# Building a Minibinder Against a Bacterial Carrier Domain, One Substitution at a Time

The target is a carrier domain-containing protein from an unclassified member of the Deltaproteobacteria.

Target sequence: MERVEGLELIKETVVDCLDVDPDEVQPESRLIDDLGADSLDFIDIIFNLEKAFEVRLREGDLDFLSRLDLSNPEVAQGGYLTETAMKDLSPWLPELKNATAPVGVGKAFSMITIETLWLVVEEALKLAEA

The binder is a 90-residue minibinder.

Starting binder sequence: SEQLERELEEVTNAYFIVFNKFINDVLRFANVAEELASDLKNGTGSEEEREAKRRELEELAVSIGESLEELAVLKKEIDGYERRIARANQ

Predicted structure:
């Protein structure tokens, strides 16, 4: 599945889950800060993406939220991401790639975008083909 | 003020730590519940394994409930700090 097709399906899913204006949904749109998602909305989006793309996002290395397990001291300490976590999460969080200072846990969550969802789904689709 | 902004940052970080834990616990609950249901339907897994899954579901349910309460409290604190900061900037 091509990126353009995937992003359109993600947009449809997010619009339905969050009841937002489709014009607000762009690849760089932040789920929380721009689109107003709360914790239940994240769960709703995950399950609806699994249905829409016919993939499992909740198991093994495909669970992008387990990569953001902020209670794990190897991921976050003192309210900030570790250097290891910043490196491991940067493929999924485009804004993190250029961070030069410590990134707070709350700011890391604001970096989750529509593009993040595509990157996770794209990985799930690749593994399903293997 | 700088003090209010720092306090907001601390509460926001605490909120998102619980936010993340809540999501992970709900997703784990769903996976374990699916596995247990499948084991019961198909007669798979040992009784010890099924009992461990039941216990994990009970522990997750408690954790999920506690997280919902904590998220509500932290959200109110965040909203309070944001209003105070907005007034200070007017």

Every structure and every effect described here was computed, and none was measured in an experiment.

## Asparagine 20 to glutamine

This variant changed asparagine 20, on the binder's first helix, to glutamine. Its predicted binding was about the same as that of the parent sequence, which stayed as it was. In the parent, the Asn20 side chain hydrogen-bonded to the backbone of the target's Leu68 and Leu70, and packed against those two residues and Phe109. Gln20 bonded to the backbone of the target's Leu65 instead, and packed against Leu68, Asp69 and Phe109. Both side chains are neutral amides, which may be why one could stand in for the other.

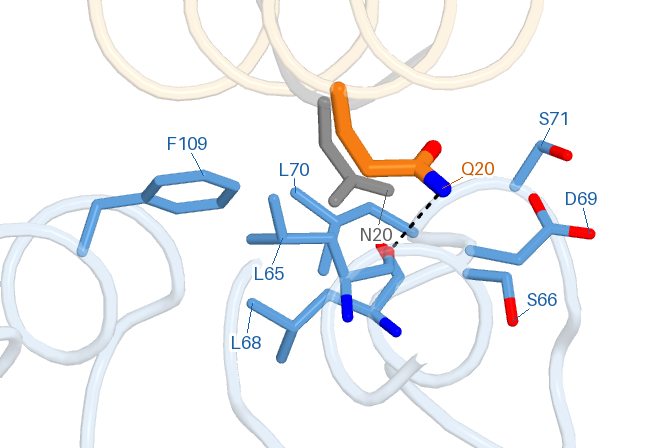
Asparagine 20 to glutamine, with the old side chain in gray, the new one in orange and the target's residues, including Leu65, Leu68, Leu70 and Phe109, in blue. These views use one predicted model apiece and draw its polar contacts as dashes; the discussion ignores those that don't recur across predictions.

## Phenylalanine 19 to leucine

Next came phenylalanine 19 to leucine, one position earlier on the same helix. The variant was predicted to bind much more weakly, so the parent sequence was kept. Phe19 had packed against the target's Asp38, Ser39, Phe42 and Phe109, while Leu19 kept only Ser39. Nearby, the binder's Phe22 lost its packing on the target's Ile43, and Asn31 lost a hydrogen bond to Arg58. Leucine is smaller and not aromatic, so it probably could not fill the space between the target's two phenylalanines.

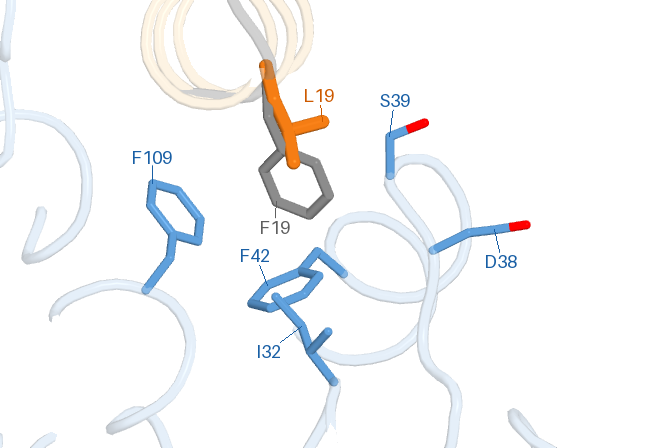
Phenylalanine 19 to leucine, beside the target's Ile32, Asp38, Ser39, Phe42 and Phe109.

## Phenylalanine 16 to isoleucine

Here phenylalanine 16, also on the first helix, became isoleucine. The calculation disfavored the change, and the parent sequence carried on without it. Phe16 had packed against the target's Ile32, Gly106 and Phe109. Ile16 still met Gly106 but lost the other two. The likely reason is again size: a hydrophobic side chain remained, but one with less reach than an aromatic ring.

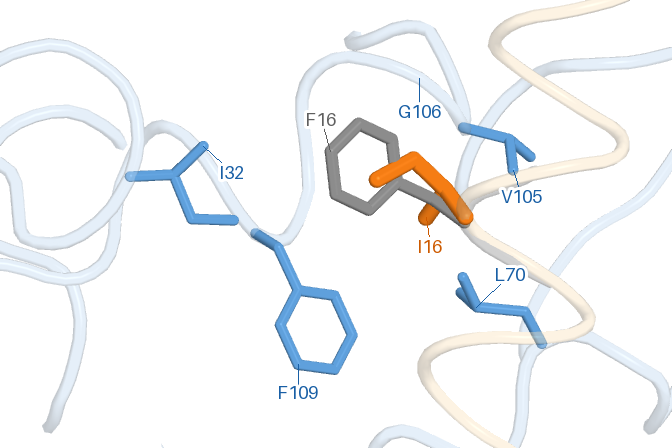
Phenylalanine 16 to isoleucine, beside the target's Ile32, Leu70, Val105, Gly106 and Phe109.

## Phenylalanine 16 to glycine, with asparagine 24 to phenylalanine

Two substitutions on the first helix were made together: phenylalanine 16 to glycine, and asparagine 24 to phenylalanine. Predicted binding was stronger, and both changes were carried into a new parent sequence. Gly16 kept only slight contact with the target's Leu70, Val105, Gly106 and Phe109. Asn24 had made only glancing contact with the target's Leu65, Ser66 and Asp69, whereas Phe24 packed firmly against Leu65, Leu68 and Asp69. The binder's Phe19 also gained the target's Ile32, while Ile23 lost Ser39 and Phe42. The new hydrophobic contacts at position 24 may have outweighed the loss at 16, but the pair alone could not show this.

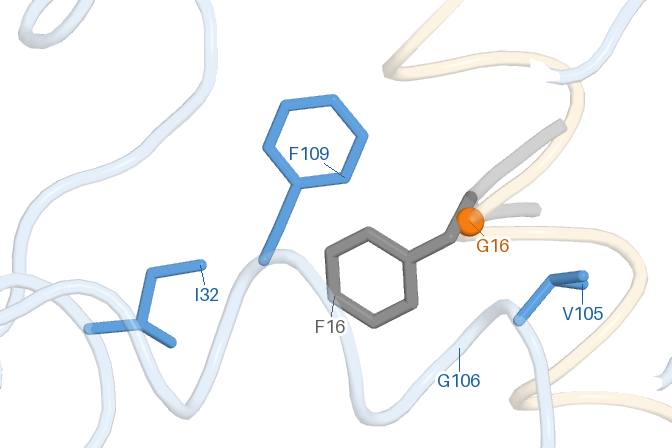
Phenylalanine 16 to glycine, beside the target's Ile32, Val105, Gly106 and Phe109.

## Phenylalanine 19 to tyrosine, with leucine 27 to phenylalanine

This variant paired phenylalanine 19 to tyrosine with leucine 27 to phenylalanine, two turns further along the helix. It was far less likely to bind, by the model, and neither change was kept. Tyr19 held on to the target's Asp38, Ser39 and Phe109 but lost Ile32 and Phe42. Phe27 gave up the target's Phe47 for Ile46 and still packed against Arg58. Tyrosine's added hydroxyl may have suited the hydrophobic neighbors poorly, though the two substitutions' effects cannot be separated.

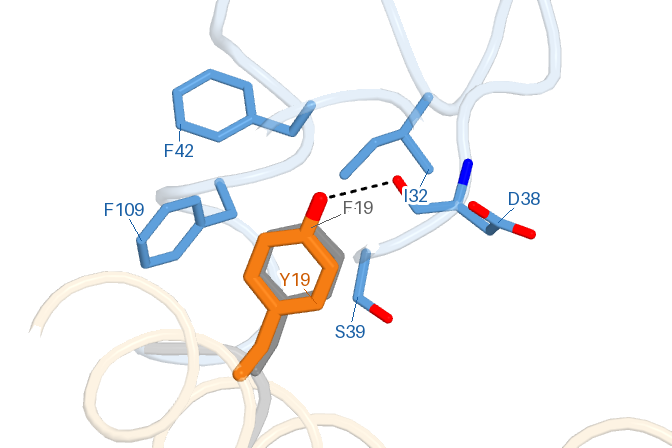
Phenylalanine 19 to tyrosine, beside the target's Ile32, Asp38, Ser39, Phe42 and Phe109.

## Phenylalanine 22 to leucine

Phenylalanine 22, on the first helix, was changed to leucine. The variant was predicted to bind more weakly than the parent sequence, which was left unchanged. Phe22 had packed against the target's Ser39, Leu40 and Ile43. Leu22 made only light contact with Ser39 and Ile43 and none with Leu40. Two binder neighbors picked up new packing, Ile23 on the target's Phe42 and Val26 on Phe47, but this evidently did not make up the difference. The smaller side chain probably left this patch thinly covered.

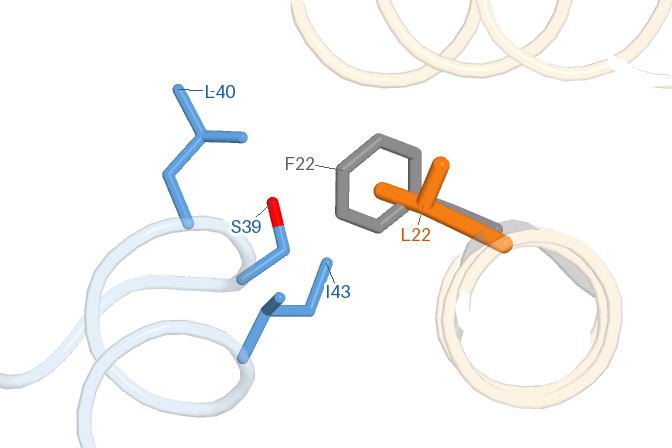
Phenylalanine 22 to leucine, beside the target's Ser39, Leu40 and Ile43.

## Threonine 12 to glutamate, with threonine 44 to serine

Threonine 12, near the start of the first helix, became glutamate, and threonine 44, in a loop, became serine. Predicted binding was essentially unchanged, and the parent sequence was retained. Thr12 had packed against the target's Gly106; Glu12 only brushed Gly106 and Lys107. Position 44 had no steady contact with the target either before or after. A negative charge near the target's Lys107 might have been expected to help, but no salt bridge formed, which fits the flat result.

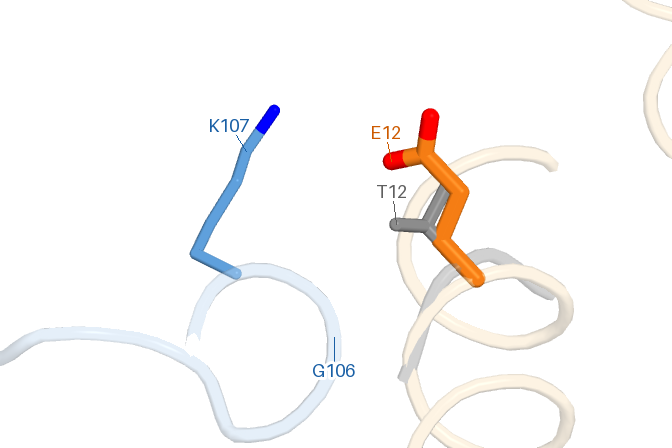
Threonine 12 to glutamate, beside the target's Gly106 and Lys107.

## Glycine 16 to leucine

With glycine now at position 16 of the parent sequence, this variant replaced it with leucine. It was predicted to bind far more weakly and was not adopted. Leu16 packed against the target's Gly106, where Gly16 had made only light contacts with Leu70, Val105, Gly106 and Phe109. Elsewhere, the binder's Phe22 lost the target's Ile43, and the binder's Leu68 lost the target's Leu40, while Ile23 gained Phe42. The contacts do not fully explain so large a drop; the added bulk may have disturbed its neighbors without filling the site itself.

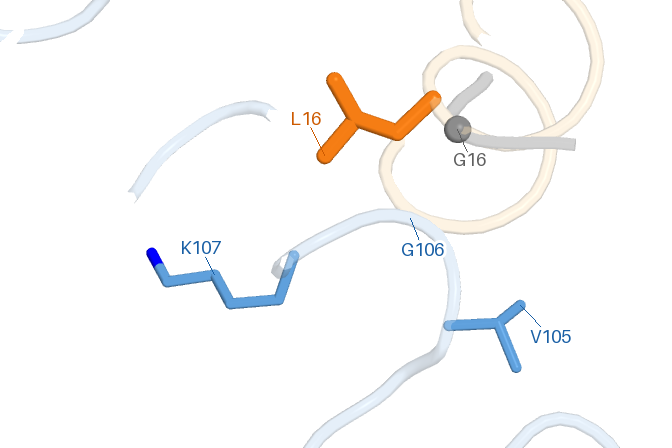
Glycine 16 to leucine, beside the target's Val105, Gly106 and Lys107.

## Phenylalanine 19 to tyrosine, with phenylalanine 24 to tryptophan

Here phenylalanine 19 became tyrosine again, this time alongside phenylalanine 24 to tryptophan. The calculation strongly disfavored the pair, and the parent sequence stood. As before, Tyr19 lost the target's Ile32 and Phe42 while keeping Asp38, Ser39 and Phe109. Trp24 packed against the target's Glu59, Leu65 and Ser66, giving up Leu68 and Asp69. The hydroxyl at 19 is a plausible culprit, since both variants carrying it fell far behind, but each had a companion substitution that could share the blame.

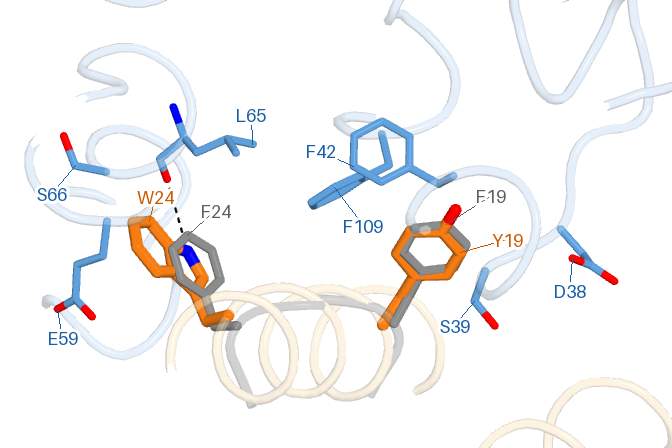
Phenylalanine 19 to tyrosine and phenylalanine 24 to tryptophan, beside target residues including Asp38, Phe42, Glu59, Leu65 and Phe109.

## Asparagine 20 to phenylalanine, with asparagine 31 to tyrosine

Two asparagines on the first helix were replaced, asparagine 20 by phenylalanine and asparagine 31 by tyrosine. The variant was predicted to bind much more weakly, and neither change was kept. Phe20 packed against the target's Leu68, Leu70, Phe109 and Ile112, but the hydrogen bond from Asn20 to the backbone of Leu68 was gone. Tyr31 packed against the target's Glu59 in place of Asn31's hydrogen bond to Arg56. More packing thus came with fewer polar contacts, and the lost hydrogen bonds may have cost more than the rings returned. The pair leaves open which position mattered more.

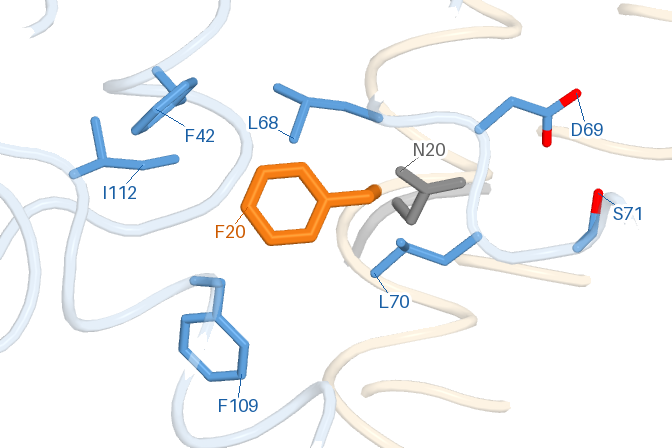
Asparagine 20 to phenylalanine, beside target residues including Leu68, Leu70, Phe109 and Ile112.

## Threonine 12 to leucine

Threonine 12 was revisited, this time as leucine. By the model, the variant was about as likely to bind as the parent sequence, which did not change. Thr12 had packed against the target's Gly106, and Leu12 touched the same residue only lightly. With a single small glycine as its neighbor, the position probably has little to gain from a larger hydrophobic side chain.

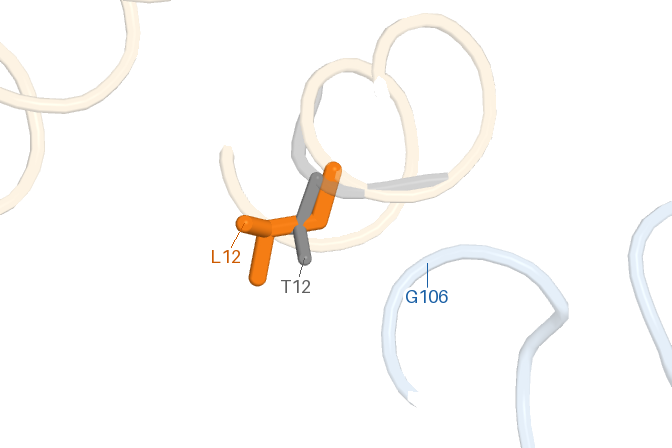
Threonine 12 to leucine, beside the target's Gly106.

## Glycine 16 to phenylalanine

Glycine 16 was changed to phenylalanine, the residue found there in the starting sequence. Predicted binding was stronger, and the substitution joined phenylalanine 24 in a new parent sequence. Phe16 packed against the target's Ile32, Val105, Gly106 and Phe109, where glycine had offered only slight contact. Around it, the binder's Glu9 gained the target's Tyr80, Asn13 gained Gly79 and Val26 gained Phe47, although Phe19 lost Ile32. A large aromatic side chain probably fills a hydrophobic site that glycine leaves open.

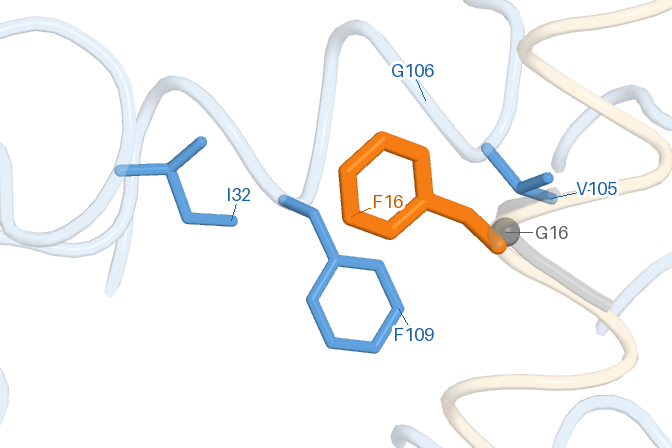
Glycine 16 to phenylalanine, beside the target's Ile32, Val105, Gly106 and Phe109.

## Asparagine 13 to serine

Asparagine 13, one turn before Phe16, became serine. The variant was less likely to bind, by the model, and the parent sequence was kept. The Asn13 side chain had hydrogen-bonded to the backbone of the target's Gly79, Val105 and Gly106, and had packed against Gly79, Gly104 and Val105. Ser13 made none of those bonds and only grazed Gly79 and Val105. Serine is polar too, but it is shorter, and probably could not reach the same partners.

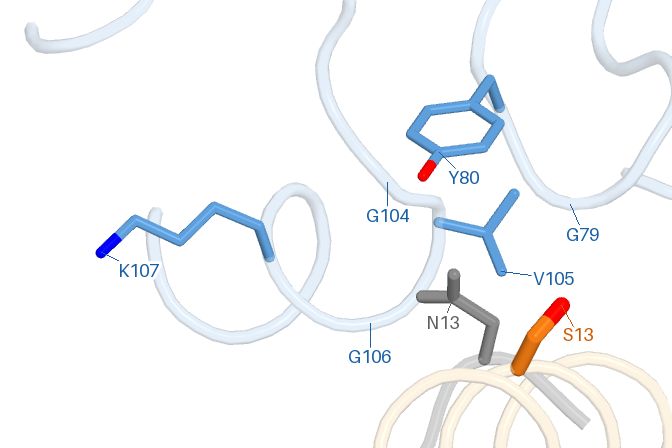
Asparagine 13 to serine, beside target residues including Gly79, Gly104, Val105 and Gly106.

## Serine 38 to aspartate

Serine 38, toward the far end of the first helix, was changed to aspartate. Predicted binding was about the same, so the parent sequence was unaltered. Neither side chain had any steady contact with the target, and no other contacts shifted. Distance from the interface is the likely reason that even a new negative charge made little difference.

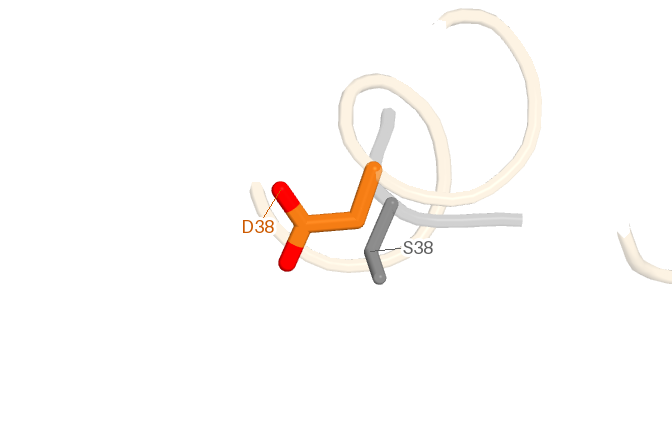
Serine 38 to aspartate, with no target residue close enough to be drawn.

## Asparagine 20 to tryptophan

Asparagine 20 was changed once more, to tryptophan and with no companion. The variant was predicted to bind far more weakly, and the parent sequence remained in place. Trp20 packed against the target's Leu65, Leu68, Leu70 and Phe109, more residues than Asn20 had. It lost, however, both hydrogen bonds to the backbone of Leu68 and Leu70. The binder's Phe24 also lost the target's Asp69, and Val26 lost Phe47. The bulky ring seems to have been a poor trade for a compact side chain that could satisfy the target's backbone.

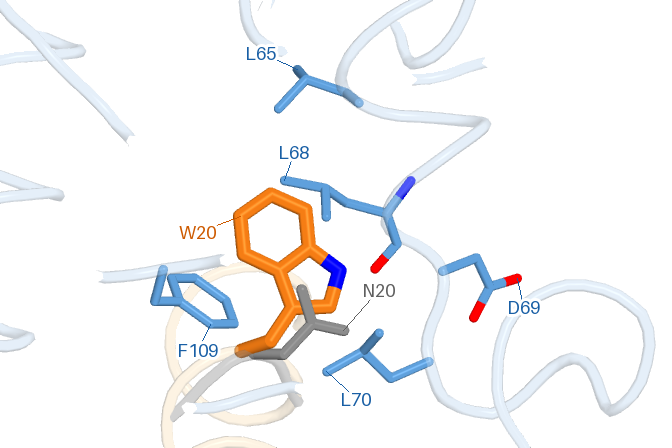
Asparagine 20 to tryptophan, beside the target's Leu65, Leu68, Asp69, Leu70 and Phe109.

## Phenylalanine 24 to serine

Phenylalanine 24 was replaced by serine. The calculation disfavored the variant, and phenylalanine stayed in the parent sequence. Phe24 had packed against the target's Leu65, Leu68 and Asp69; Ser24 had no steady contact at all. The binder's Asn13 also lost its hydrogen bond and packing at the target's Gly79, while Ile17 gained Leu70. A small polar side chain probably cannot replace the hydrophobic cover that phenylalanine gave the two leucines.

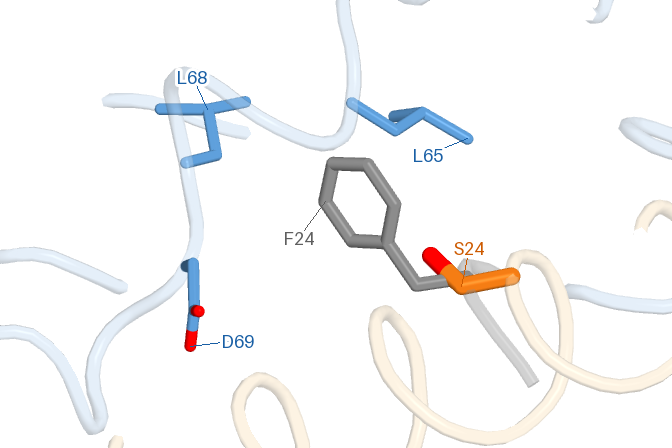
Phenylalanine 24 to serine, beside the target's Leu65, Leu68 and Asp69.

## Asparagine 13 to aspartate

Asparagine 13 was then changed to aspartate, which is similar in size but negatively charged. The variant was predicted to bind more weakly and was set aside. Asp13 kept its packing on the target's Val105 and a hydrogen bond to the backbone of Gly106, but lost the bonds to the backbone of Gly79 and Val105. Since size barely changed, the charge is the likely cause: it appears to suit this stretch of backbone less well than a neutral amide.

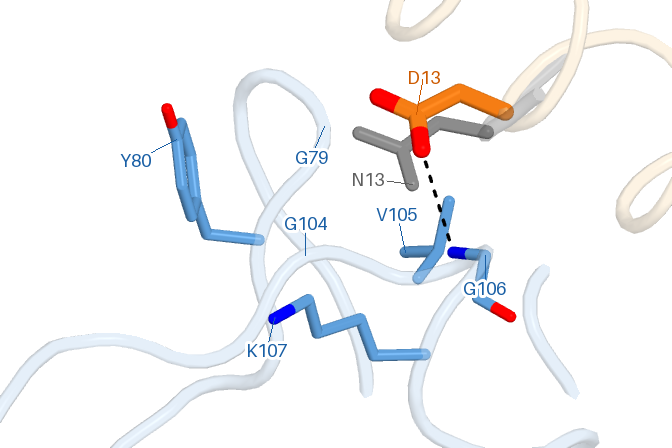
Asparagine 13 to aspartate, beside target residues including Gly79, Gly104, Val105 and Gly106.

## Isoleucine 17 to alanine

Isoleucine 17, next to Phe16 on the first helix, became alanine. Predicted binding was weaker, and the parent sequence kept its isoleucine. Ile17 had made only light contacts with the target's Leu70, Gly79 and Val105, and Ala17 retained just the one with Leu70. The binder's Asn13 lost its hydrogen bond and packing at the target's Gly79, and Glu9 lost Tyr80. Trimming the side chain may have loosened this end of the interface, a larger effect than its own light contacts would suggest.

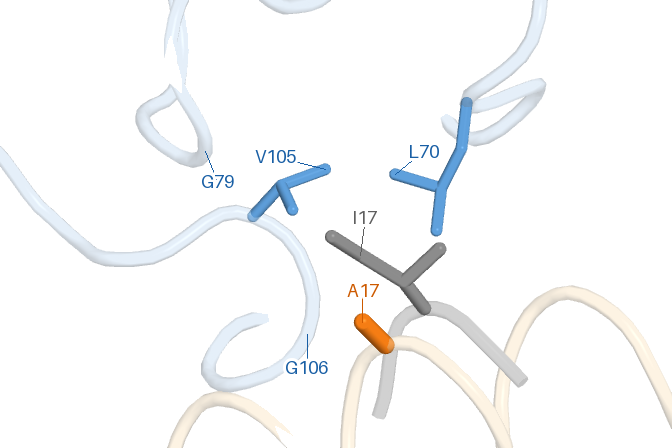
Isoleucine 17 to alanine, beside the target's Leu70, Gly79, Val105 and Gly106.

## Phenylalanine 22 to arginine, with phenylalanine 24 to tryptophan

This variant combined phenylalanine 22 to arginine with phenylalanine 24 to tryptophan. It was predicted to bind more weakly, and neither substitution was adopted. Arg22 formed a hydrogen bond to the target's Ser39 but lost the packing that Phe22 had made on Ser39, Leu40 and Ile43. Trp24 packed against the target's Leu65, Ser66 and Asp69, losing Leu68. A charged side chain probably fits poorly beside Leu40 and Ile43, though tryptophan's share in the result is unknown.

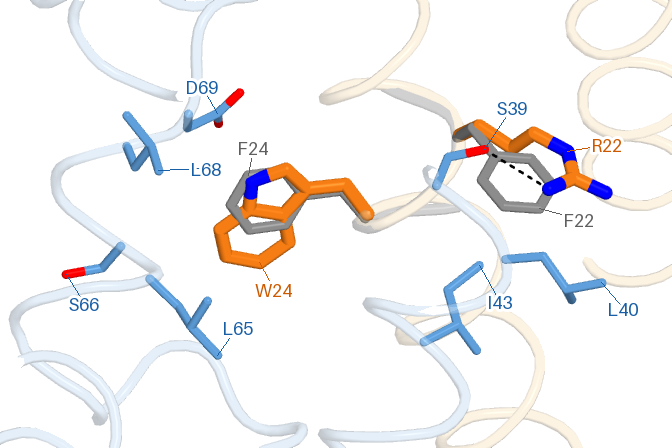
Phenylalanine 22 to arginine and phenylalanine 24 to tryptophan, beside target residues including Ser39, Leu40, Ile43, Leu65 and Leu68.

## The best design

The best design was the parent sequence established by glycine 16 to phenylalanine. Because that step restored the original residue, the design differs from the starting sequence only by asparagine 24 to phenylalanine. It was predicted to bind far more tightly than the start, a gain that can therefore be assigned to position 24.

Final binder sequence: SEQLERELEEVTNAYFIVFNKFIFDVLRFANVAEELASDLKNGTGSEEEREAKRRELEELAVSIGESLEELAVLKKEIDGYERRIARANQ

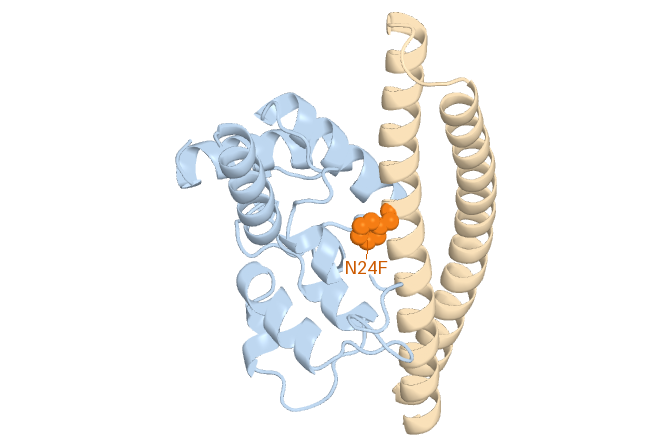
The whole final complex, with the target in pale blue, the binder in pale orange and the side chain that differs from the start shown as orange spheres.

## What this target wants from a binder

The predictions favor a single binder helix that sets a row of aromatic side chains against the target's hydrophobic surface, with asparagines between them to meet exposed backbone.

Phenylalanine is the side chain to keep at positions 16, 19, 22 and 24. At 16, beside the target's Ile32, Val105 and Phe109, isoleucine, leucine and glycine all fell short of it, although glycine's first appearance was masked by a helpful partner. At 19, between the target's Phe42 and Phe109, leucine was strongly disfavored; tyrosine did just as badly, but only in pairs. At 22, leucine lost ground against the target's Leu40 and Ile43, and arginine did so in a pair. At 24, phenylalanine over the target's Leu65 and Leu68 outperformed both asparagine and serine. Tryptophan there appeared only in losing pairs, so its own effect is uncertain.

Positions 13 and 20 call for neutral amides that can hydrogen-bond to the target's backbone. At 13, serine and aspartate were both disfavored. At 20, glutamine matched asparagine, tryptophan was much worse, and phenylalanine was much worse in a pair. Adding hydrophobic bulk here is best avoided, even when it brings more packing.

Isoleucine 17 deserves keeping over alanine despite its light contacts. Glutamate 34 forms salt bridges with the target's Arg56 and Arg58, which makes chemical sense, but it was never varied. Positions 12 and 38 tolerated the changes tried, so they look like better places for adjusting other properties than for seeking affinity.

The broader lesson is that contact counts can mislead. In these predictions, a side chain that matched its surroundings in size and polarity did better than one that simply touched more of the target.